# Designing an antibody against an ArnR1-like winged helix-turn-helix protein

The target, an ArnR1-like winged helix-turn-helix domain-containing protein from Nitrosotenuis (possibly just one domain of it): MKTLSHIVKTLVDKGPECKTCLARDTNLNYARLAKHIVWLEKKGLVESKIESSKINIVLTKDGKEFASIISDIS

The starting antibody Fv: VH: EVKLLESGPGLVAPSESLSITCTISGFSSTSFAISWIRQPPGKGLEWLGVIASDGGTAFNSLFKSRLSITRDNSKSQVFLEMDSLQTDDTAMYYCAKIGVTGQFDYWGQGTSVTVSS VL: EIVMTQSPKFMSTSIGDRVNITCKATQNVDADVTWYQQKPGQSPQALIFLADIRYTGVPARFTGSGSGTDFTLTINNVKSEDLADYFCLQSFGLPLTFGSGTKLEIK

Predicted starting complex, target first:
């Protein structure tokens, strides 16, 4: 919950991010980050977005709703 | 349980156009990014381009002038169009789902395209 | 465009051997390298992503290493089922680029 909340909040605050940027901004190693963002993708909460020369990670509409819910819980 | 299936013409005459459809199936209708990759006989993989769920695209510059990638999310389909085919465009053509970590997690079985008179 | 230089192009090895396959990028790609195995007549399948993370179900004898520009796939204790082509992919930047491939044959 805390790690997922941190990732999701970071995407709310920063918008679309590359995976290395997201790892840096969340202070997670790639293995931990990958586990969570793969789970978020399977739940339809994140997706890929093409920006400039990168494929970035972005919250979906459902992902933004999820972010609002977990913010209210804490 | 995401599955991808390419459907193409098999044989194309030189200077003609190629159309390939990638049909994506799974229990969720989640939209995701799809790349097209080809493999000439006995050779390596060539990335052609990608389309994100929002319709944004990027292309390999070598093919950019001849390629179009479009999608119809209501049908769970992605389309590759390539113009002005030559014999060296003969290849196995794949669609693949690119994950948010940047790798191709799921590949179609491929569809063979031969360019010959 | 980021070029991935893969070597060797061809390798013949014996069961039980250790094999190293390298990819070198023309610029920093962080850890954004994936290794694929393509068995004869099949589509590629991912072995390792983010340079060193094995996919579920991939045997532990496959390991990945490297970051920045130099990447290695190591196959320890080669088995007959490892007969395949192997490719690296960088996903740091667009266009996405593959290494030219390594054909592994078992003596």
């Amino acid at each position: 919950m805390k790690t997922l909340s941190h990732i999701v909040k970071t995407l709310v605050d920063k918008g679309p991010e590359c995976k290395t940027c997201l790892a840096r901004d969340t202070n997670l190693n790639y293995a931990r980050l990958a586990k969570h963002i793969v789970w978020l993708e399977k739940k339809g909460l994140v997706e890929s977005k093409i920006e400039s020369s990168k494929i970035n990670i972005v919250l979906t509409k459902d992902g933004k709703e999820f972010a609002s819910i977990i913010s209210d819980i804490s | 349980e995401v599955k991808l299936l390419e459907s193409g013409p098999g044989l194309v005459a030189p200077s003609e156009s190629l159309s390939i459809t990638c049909t994506i199936s799974g229990f969720s209708s989640t939209s995701f990014a799809i790349s097209w990759i080809r493999q000439p006989p006995g050779k390596g993989l060539e990335w052609l381009g990608v389309i994100a769920s929002d319709g944004g695209t990027a292309f390999n510059s070598l093919f950019k002038s001849r390629l179009s990638i479009t999608r119809d999310n209501s049908k769970s389909q992605v389309f590759l169009e390539m113009d002005s085919l030559q014999t060296d465009d003969t290849a196995m053509y794949y669609c693949a789902k690119i994950g948010v970590t940047g790798q191709f997690d799921y590949w179609g079985q491929g569809t063979s395209v031969t360019v010959s008179s | 465009e980021i070029v991935m230089t893969q070597s060797p192009k061809f390798m013949s090895t014996s069961i039980g051997d250790r094999v190293n396959i390298t990819c070198k990028a023309t610029q920093n790609v962080d850890a954004d390298v994936t290794w694929y195995q393509q068995k004869p007549g099949q589509s590629p399948q991912a072995l390792i992503f983010l340079a060193d993370i094995r996919y579920t179900g991939v045997p532990a004898r496959f390991t990945g290493s490297g970051s920045g520009t130099d990447f290695t796939l190591t196959i320890n204790n080669v088995k007959s089922e490892d007969l395949a082509d192997y490719f690296c992919l960088q996903s740091f930047g667009l266009p996405l680029t593959f290494g030219s491939g390594t054909k592994l044959e078992i003596k």

The site spans helical residues K19, T20, Y30, A31, A34, I37, V38 and E41, strand residues V46 to I50, K54, I55 and I57, and loop residues S52 and S53. Antibody residues are marked heavy or light and numbered sequentially along each chain; all others belong to the target.

The structures and outcomes here are model predictions, plausible but never measured. Each design adds swaps to the incumbent, the best design so far, and is compared with it.

## Heavy V50Y and heavy T101D

Q: What do heavy V50Y in CDR-H2 and heavy T101D in CDR-H3 do?

A: Predicted affinity decreases sharply, and the starting design stays. Heavy V50 rests on I50; tyrosine also reaches K49 and hydrogen-bonds to the backbone of S48 and I50, but heavy A52 loses I50. Aspartate keeps heavy T101's backbone hydrogen bond to K19 while giving up its packing against K19 and A34. Crowding or a partly buried charge may outweigh the new bonds.

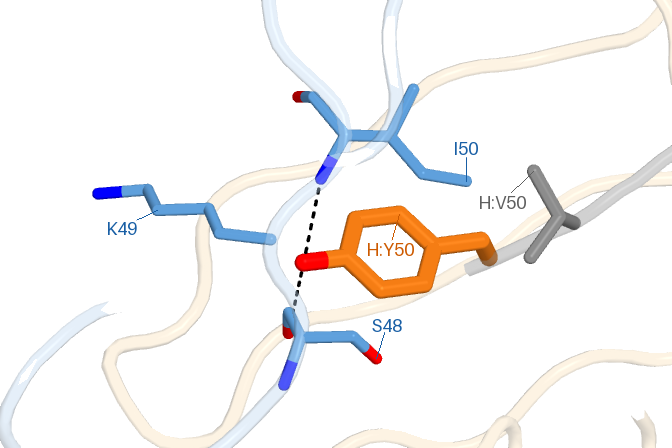
Heavy V50Y beside S48, K49 and I50, with the old side chain gray, the new one orange and target residues blue. In every panel, a dashed line is a polar contact in that particular model; the description keeps to bonds found in a majority of the models.

## Heavy A33Y and heavy V100H

Q: How does the design fare with heavy A33Y in CDR-H1 and heavy V100H in CDR-H3?

A: It scores far below the incumbent. Heavy A33 only grazes S48, while heavy V100 nestles among I37, E41, V46 and E47. With both rings installed, the antibody cannot be placed reliably, so its new contacts are unknown. Either ring may be too bulky.

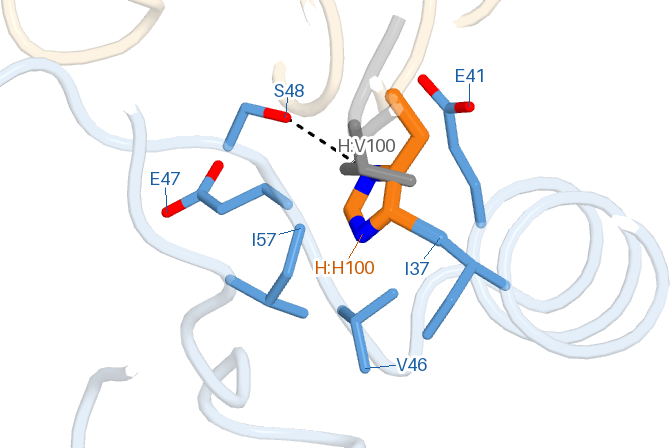
Heavy V100H with I37, E41, V46, E47, S48 and I57.

## Heavy A52V and light I53V

Q: What follows from heavy A52V in CDR-H2 and light I53V in CDR-L2?

A: Predicted affinity increases, and both swaps are carried forward. Heavy V52 touches S48 as well as alanine's partner I50, plausibly filling spare room against the strand. Light V53 keeps isoleucine's contacts with Y30 and A31. The backbone hydrogen bond to K19 passes from heavy T101 to light S91, and light L94 gains I50 as heavy V50 loosens. Neither swap can be credited alone.

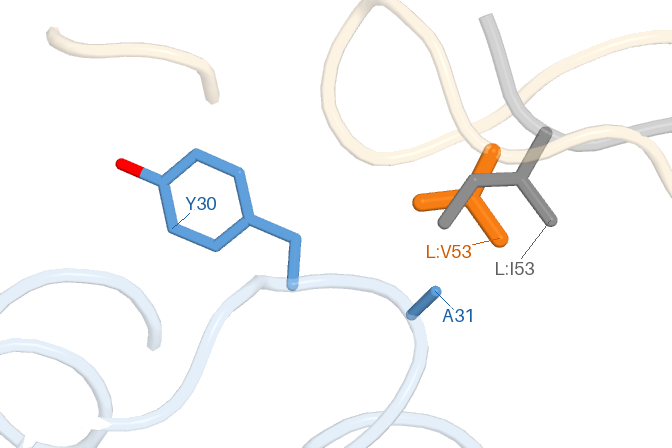
Light I53V beside Y30 and A31.

## Heavy V50A and light F92Y

Q: What happens with heavy V50A and, in CDR-L3, light F92Y?

A: The design scores level with the incumbent, which stays. Heavy V50 now only brushes I50 and I55, so alanine probably has little to lose by withdrawing. Light Y92 lies against K54 as phenylalanine does and adds a hydrogen bond, perhaps worth little because water competes for lysine.

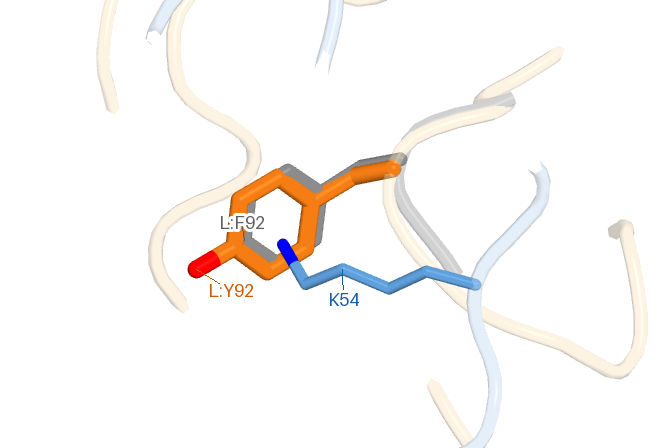
Light F92Y beside K54.

## Heavy A33R and light D30T

Q: Where do heavy A33R and, in CDR-L1, light D30T leave the design?

A: Far below the incumbent in predicted affinity. Arginine forms salt bridges with E41 and E47, beyond alanine's reach. Light T30 touches T20 and Y30 but lacks aspartate's hydrogen bond to T20. The antibody resettles, breaking the salt bridges from heavy D54 to K49 and heavy K97 to E41. The new charge pairs seem to come at the expense of the existing fit.

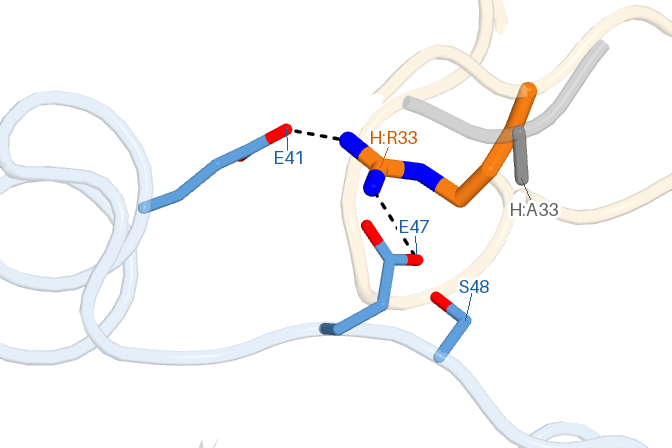
Heavy A33R with E41, E47 and S48.

## Heavy A58W and heavy T101S

Q: What is the effect of heavy A58W in CDR-H2 with heavy T101S?

A: Predicted affinity decreases. Tryptophan turns a glancing contact with I50 into real packing. Serine, lacking threonine's methyl group, only skims K19 and I37, where heavy T101 fits closely. The heavy D54 bridge to K49 also goes, and these losses may outweigh the ring's gain.

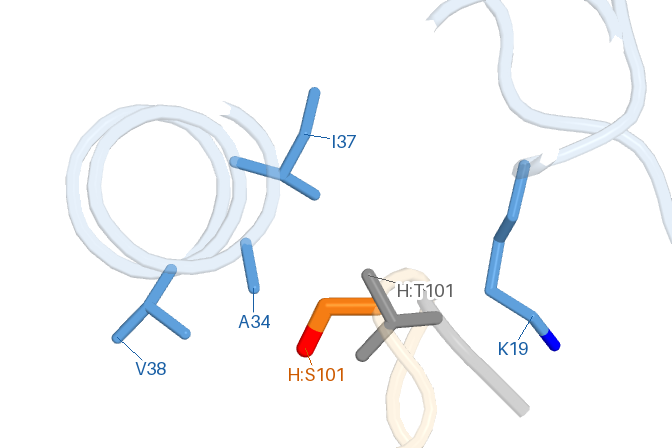
Heavy T101S with K19, A34, I37 and V38.

## Heavy S29V and heavy T57K

Q: Do heavy S29V in CDR-H1 and heavy T57K in CDR-H2 change anything?

A: The pair scores below the incumbent. Heavy position 29 has no lasting target contact before or after, and lysine grazes I50 just as threonine does. Heavy F32 even gains contact with E41. The contacts do not explain the drop.

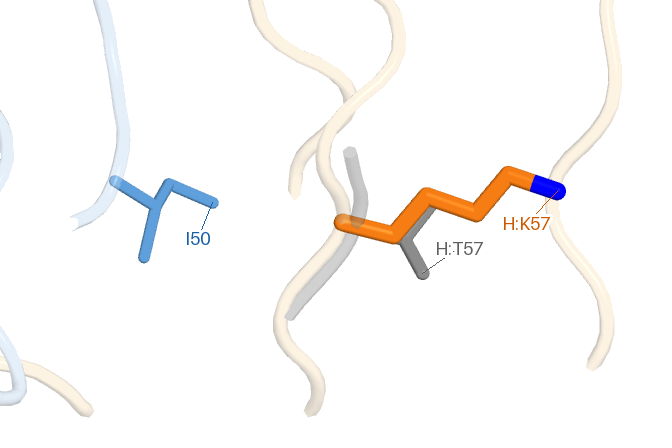
Heavy T57K near I50.

## Heavy D54S and light L50H

Q: What comes of heavy D54S in CDR-H2 and light L50H in CDR-L2?

A: The result is a decrease in predicted affinity. Uncharged serine gives up the salt bridge with K49. Histidine keeps leucine's contact with Y30 but loses K19, and light D30 lets go of T20. New CDR-H1 contacts with E41 and K42 apparently fail to compensate.

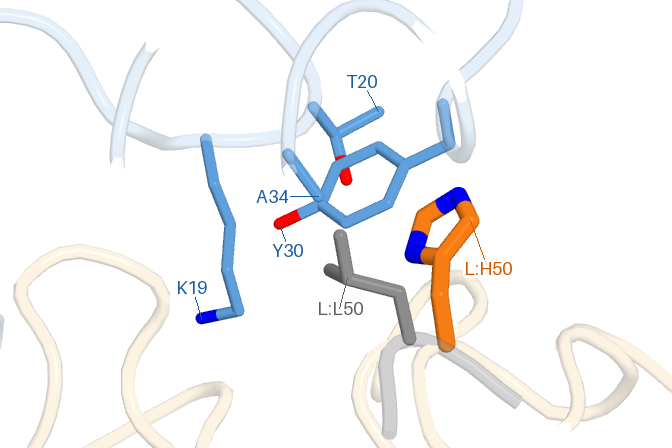
Light L50H with K19, T20, Y30 and A34.

## Heavy A33L and light D30P

Q: How do heavy A33L and light D30P compare with the incumbent?

A: They score far below it. Leucine presses on S48, which alanine hardly reaches, and proline trades the hydrogen bond to T20 for contact with Y30. The antibody moves, pulling heavy V100 off V46 and E47 and heavy T101 off I37. Tyrosine, arginine and now leucine at heavy position 33 all accompany large drops, suggesting limited room, though none appears alone.

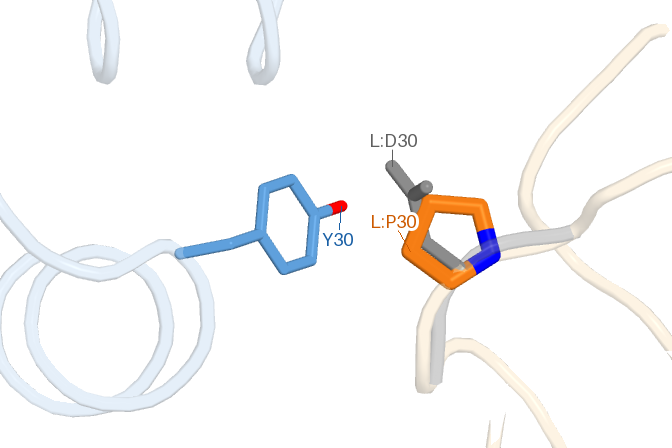
Light D30P beside Y30, with the old binder overlaid on the new pose.

## Heavy S29G and heavy V52F

Q: What happens when heavy S29G accompanies heavy V52F?

A: Predicted affinity decreases. Glycine, like serine, stays clear of the target. Phenylalanine extends valine's contacts with S48 and I50 to K49 and I55. However, heavy D54 loses its bridge to K49, heavy V100 its backbone hydrogen bond to E41, and heavy T101 its contact with I37. The ring may wedge its neighbours away.

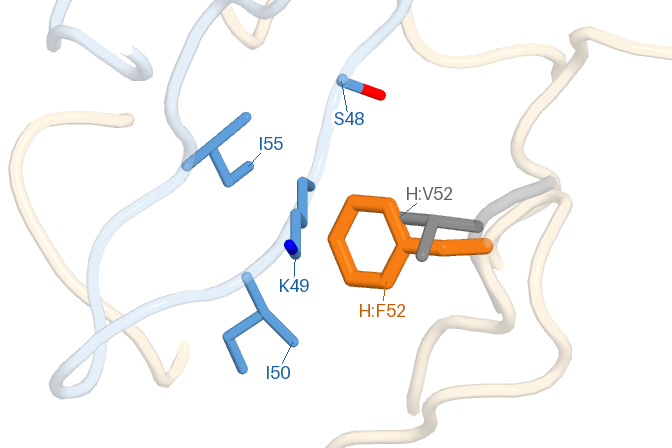
Heavy V52F among S48, K49, I50 and I55.

## Heavy T57Y and heavy G99L

Q: What does heavy T57Y do together with heavy G99L in CDR-H3?

A: Predicted affinity holds steady, so the incumbent remains. Tyrosine, like threonine, only skims I50. Leucine leans on E41, which glycine scarcely meets, but heavy K97 loses its salt bridge there and heavy V100 loses V46. Gains and losses may cancel.

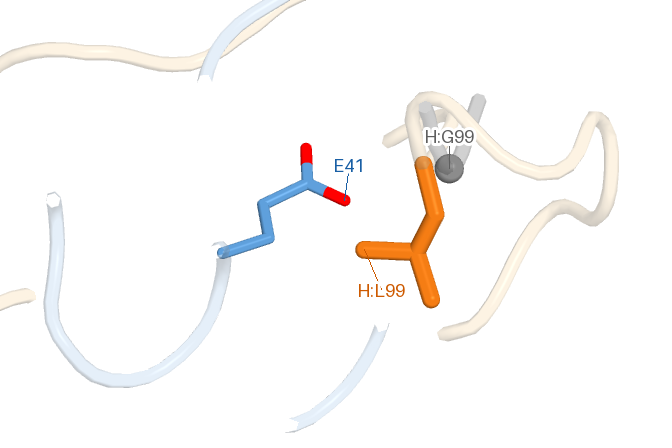
Heavy G99L beside E41.

## Heavy S28D and heavy S53K

Q: How do heavy S28D in CDR-H1 and heavy S53K in CDR-H2 fare?

A: This design scores below the incumbent. Heavy position 28 stays off the target. Lysine replaces serine's hydrogen bond to E47 with a salt bridge, but heavy D54 parts from K49 and heavy V100 from V46. A long cation may suit E47 yet disturb the charge pair next door.

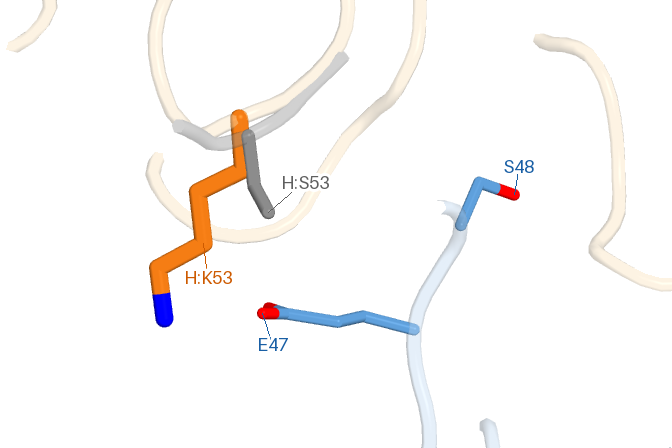
Heavy S53K with E47 and S48.

## Heavy G102W and light F92P

Q: What results from heavy G102W in CDR-H3 with light F92P?

A: A steep decrease in predicted affinity. Glycine sits at the fringe of K19, whereas tryptophan lies against I55. Proline abandons phenylalanine's contact with K54 and only brushes I55. Light S91 loses its hydrogen bond to K19, and heavy D54 its bridge to K49. Either added bulk or proline's rigid backbone could distort these loops.

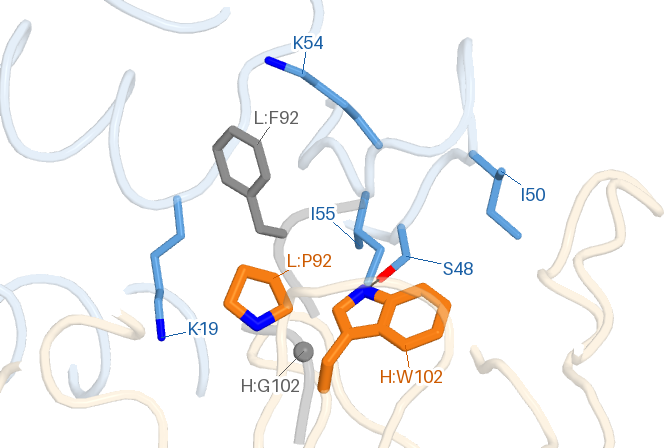
Heavy G102W and light F92P with K19, S48, I50, K54 and I55.

## Heavy T57S and light D30E

Q: What is the outcome of heavy T57S and light D30E?

A: The design roughly ties the incumbent and is not adopted. Serine keeps threonine's faint contact with I50. Glutamate preserves both the packing and the hydrogen bond at T20, suggesting that either length of acid serves here.

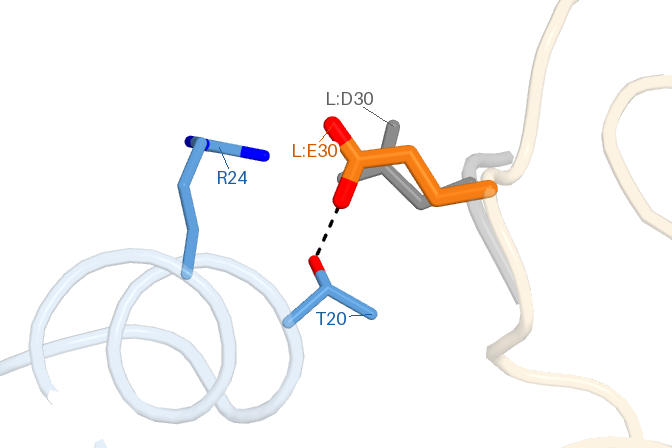
Light D30E with T20 and R24.

## Heavy S31T and light L50I

Q: How does the antibody respond to heavy S31T in CDR-H1 and light L50I?

A: Predicted affinity is essentially unchanged, and the incumbent stands. Threonine firms up serine's marginal contacts with E47 and T60. Isoleucine keeps Y30 but exchanges K19 for A34, while the backbone hydrogen bond to K19 returns from light S91 to heavy T101. These look like even trades.

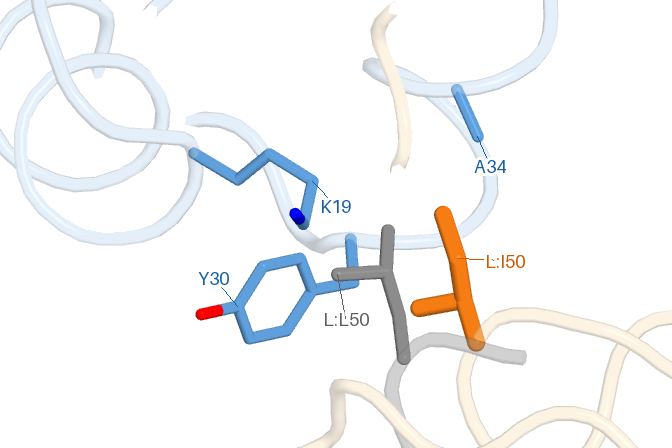
Light L50I with K19, Y30 and A34.

## Heavy T57K and light F92D

Q: What happens when heavy T57K is paired with light F92D?

A: The score matches the incumbent's, so neither is kept. Lysine again only grazes I50. Aspartate replaces the ring's packing against K54 with a salt bridge and a backbone hydrogen bond. Lysine offers both a hydrocarbon stem and a charged tip, so K54 may accept either partner.

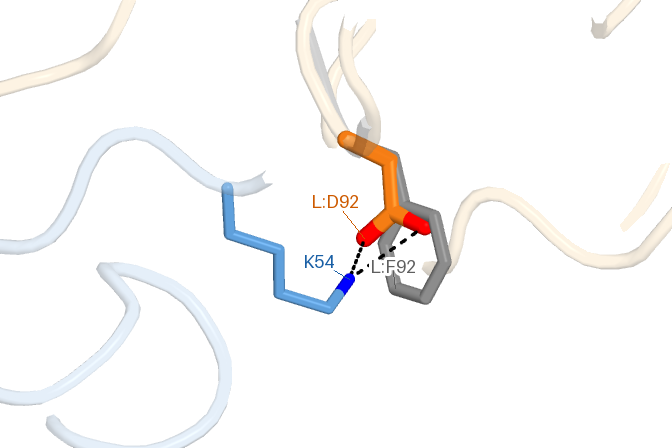
Light F92D beside K54.

## Heavy S29R and heavy V100T

Q: What do heavy S29R and heavy V100T bring?

A: Predicted affinity decreases. Arginine, like serine, finds no lasting partner. Threonine keeps valine's backbone hydrogen bond to E41 and its packing against E41, V46 and E47, and adds S48. The contacts alone do not explain the result. Burying a hydroxyl may be costly, or heavy S29 may shape its loop, since every design replacing it loses ground.

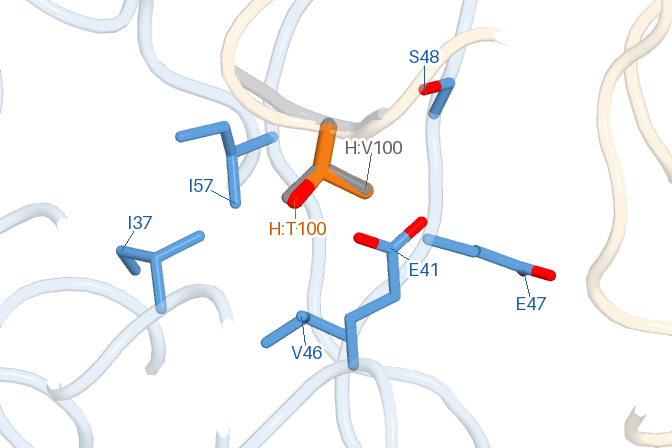
Heavy V100T among I37, E41, V46, E47, S48 and I57.

## Heavy I98L and heavy G99A

Q: How do the neighbouring CDR-H3 swaps heavy I98L and heavy G99A fare?

A: They score above the incumbent, and both are kept. Before and after, heavy position 98 only grazes E41 and I55, and heavy position 99 only grazes E41 and S48. Light S91 even loses its hydrogen bond to K19, so contacts do not account for the gain. Alanine may steady the loop without leucine's bulk, or heavy L98 may seat it better.

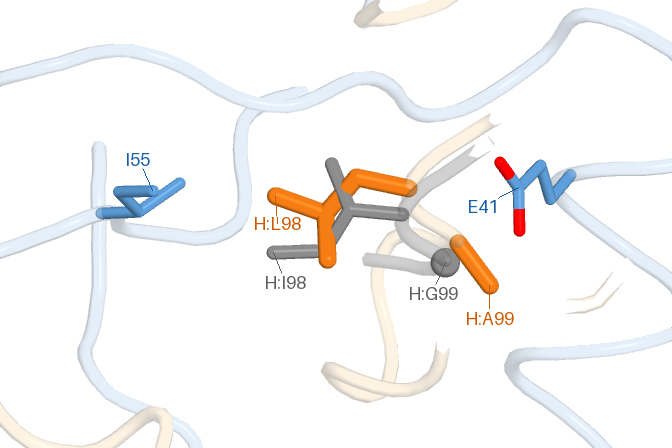
Heavy I98L and heavy G99A near E41 and I55.

## The resulting antibody

The best design overall: VH: EVKLLESGPGLVAPSESLSITCTISGFSSTSFAISWIRQPPGKGLEWLGVIVSDGGTAFNSLFKSRLSITRDNSKSQVFLEMDSLQTDDTAMYYCAKLAVTGQFDYWGQGTSVTVSS VL: EIVMTQSPKFMSTSIGDRVNITCKATQNVDADVTWYQQKPGQSPQALIFLADVRYTGVPARFTGSGSGTDFTLTINNVKSEDLADYFCLQSFGLPLTFGSGTKLEIK

It carries heavy A52V, heavy I98L, heavy G99A and light I53V. Its predicted affinity is far above the starting design's, and its interface is modelled with confidence.

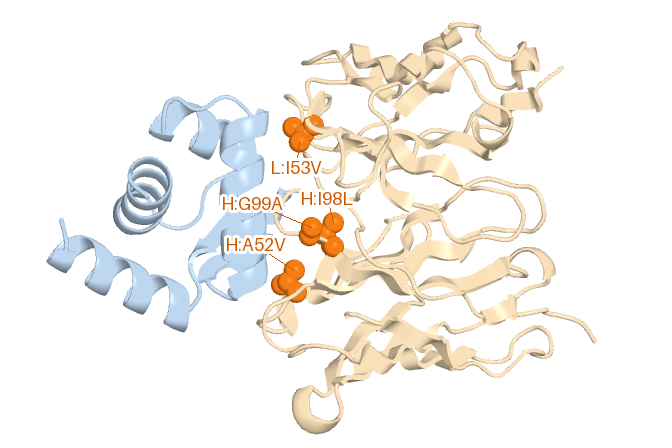
The whole final complex, with the target pale blue, the binder pale orange and side chains that differ from the start as orange spheres.

## What this target wants

The predictions favor compact hydrophobic side chains at the centre. Heavy V100 sits among I37, E41, V46, E47 and I57, with heavy T101 on I37 and heavy V52 on S48 and I50. Behind them, heavy L98 and heavy A99 are favored as a pair.

They also favor matched polar partners: heavy D54 for K49, heavy K97 for E41, heavy S53 for E47, and an acid at light position 30 for T20. Every design seen to lose the K49 bridge scores lower.

On the helices, light A31, light F49, light L50 and light V53 supply nonpolar cover for Y30, A31 and A34, while light D32 meets K19. Light L94 touches I50, K54 and I55 and hydrogen-bonds backbone to backbone with S53. Light position 92 appears to accept an aromatic or an acid facing K54, and heavy position 57 seems permissive.

Since the swaps come in pairs, the cautions are inferences. The predictions disfavor bulk at heavy positions 33 and 102, rings at heavy positions 50, 52 and 100, more polar residues at heavy positions 100 and 101, proline at light positions 30 and 92, and replacing heavy S29. Above all, they favor small adjustments that preserve the existing fit over new contacts that displace it.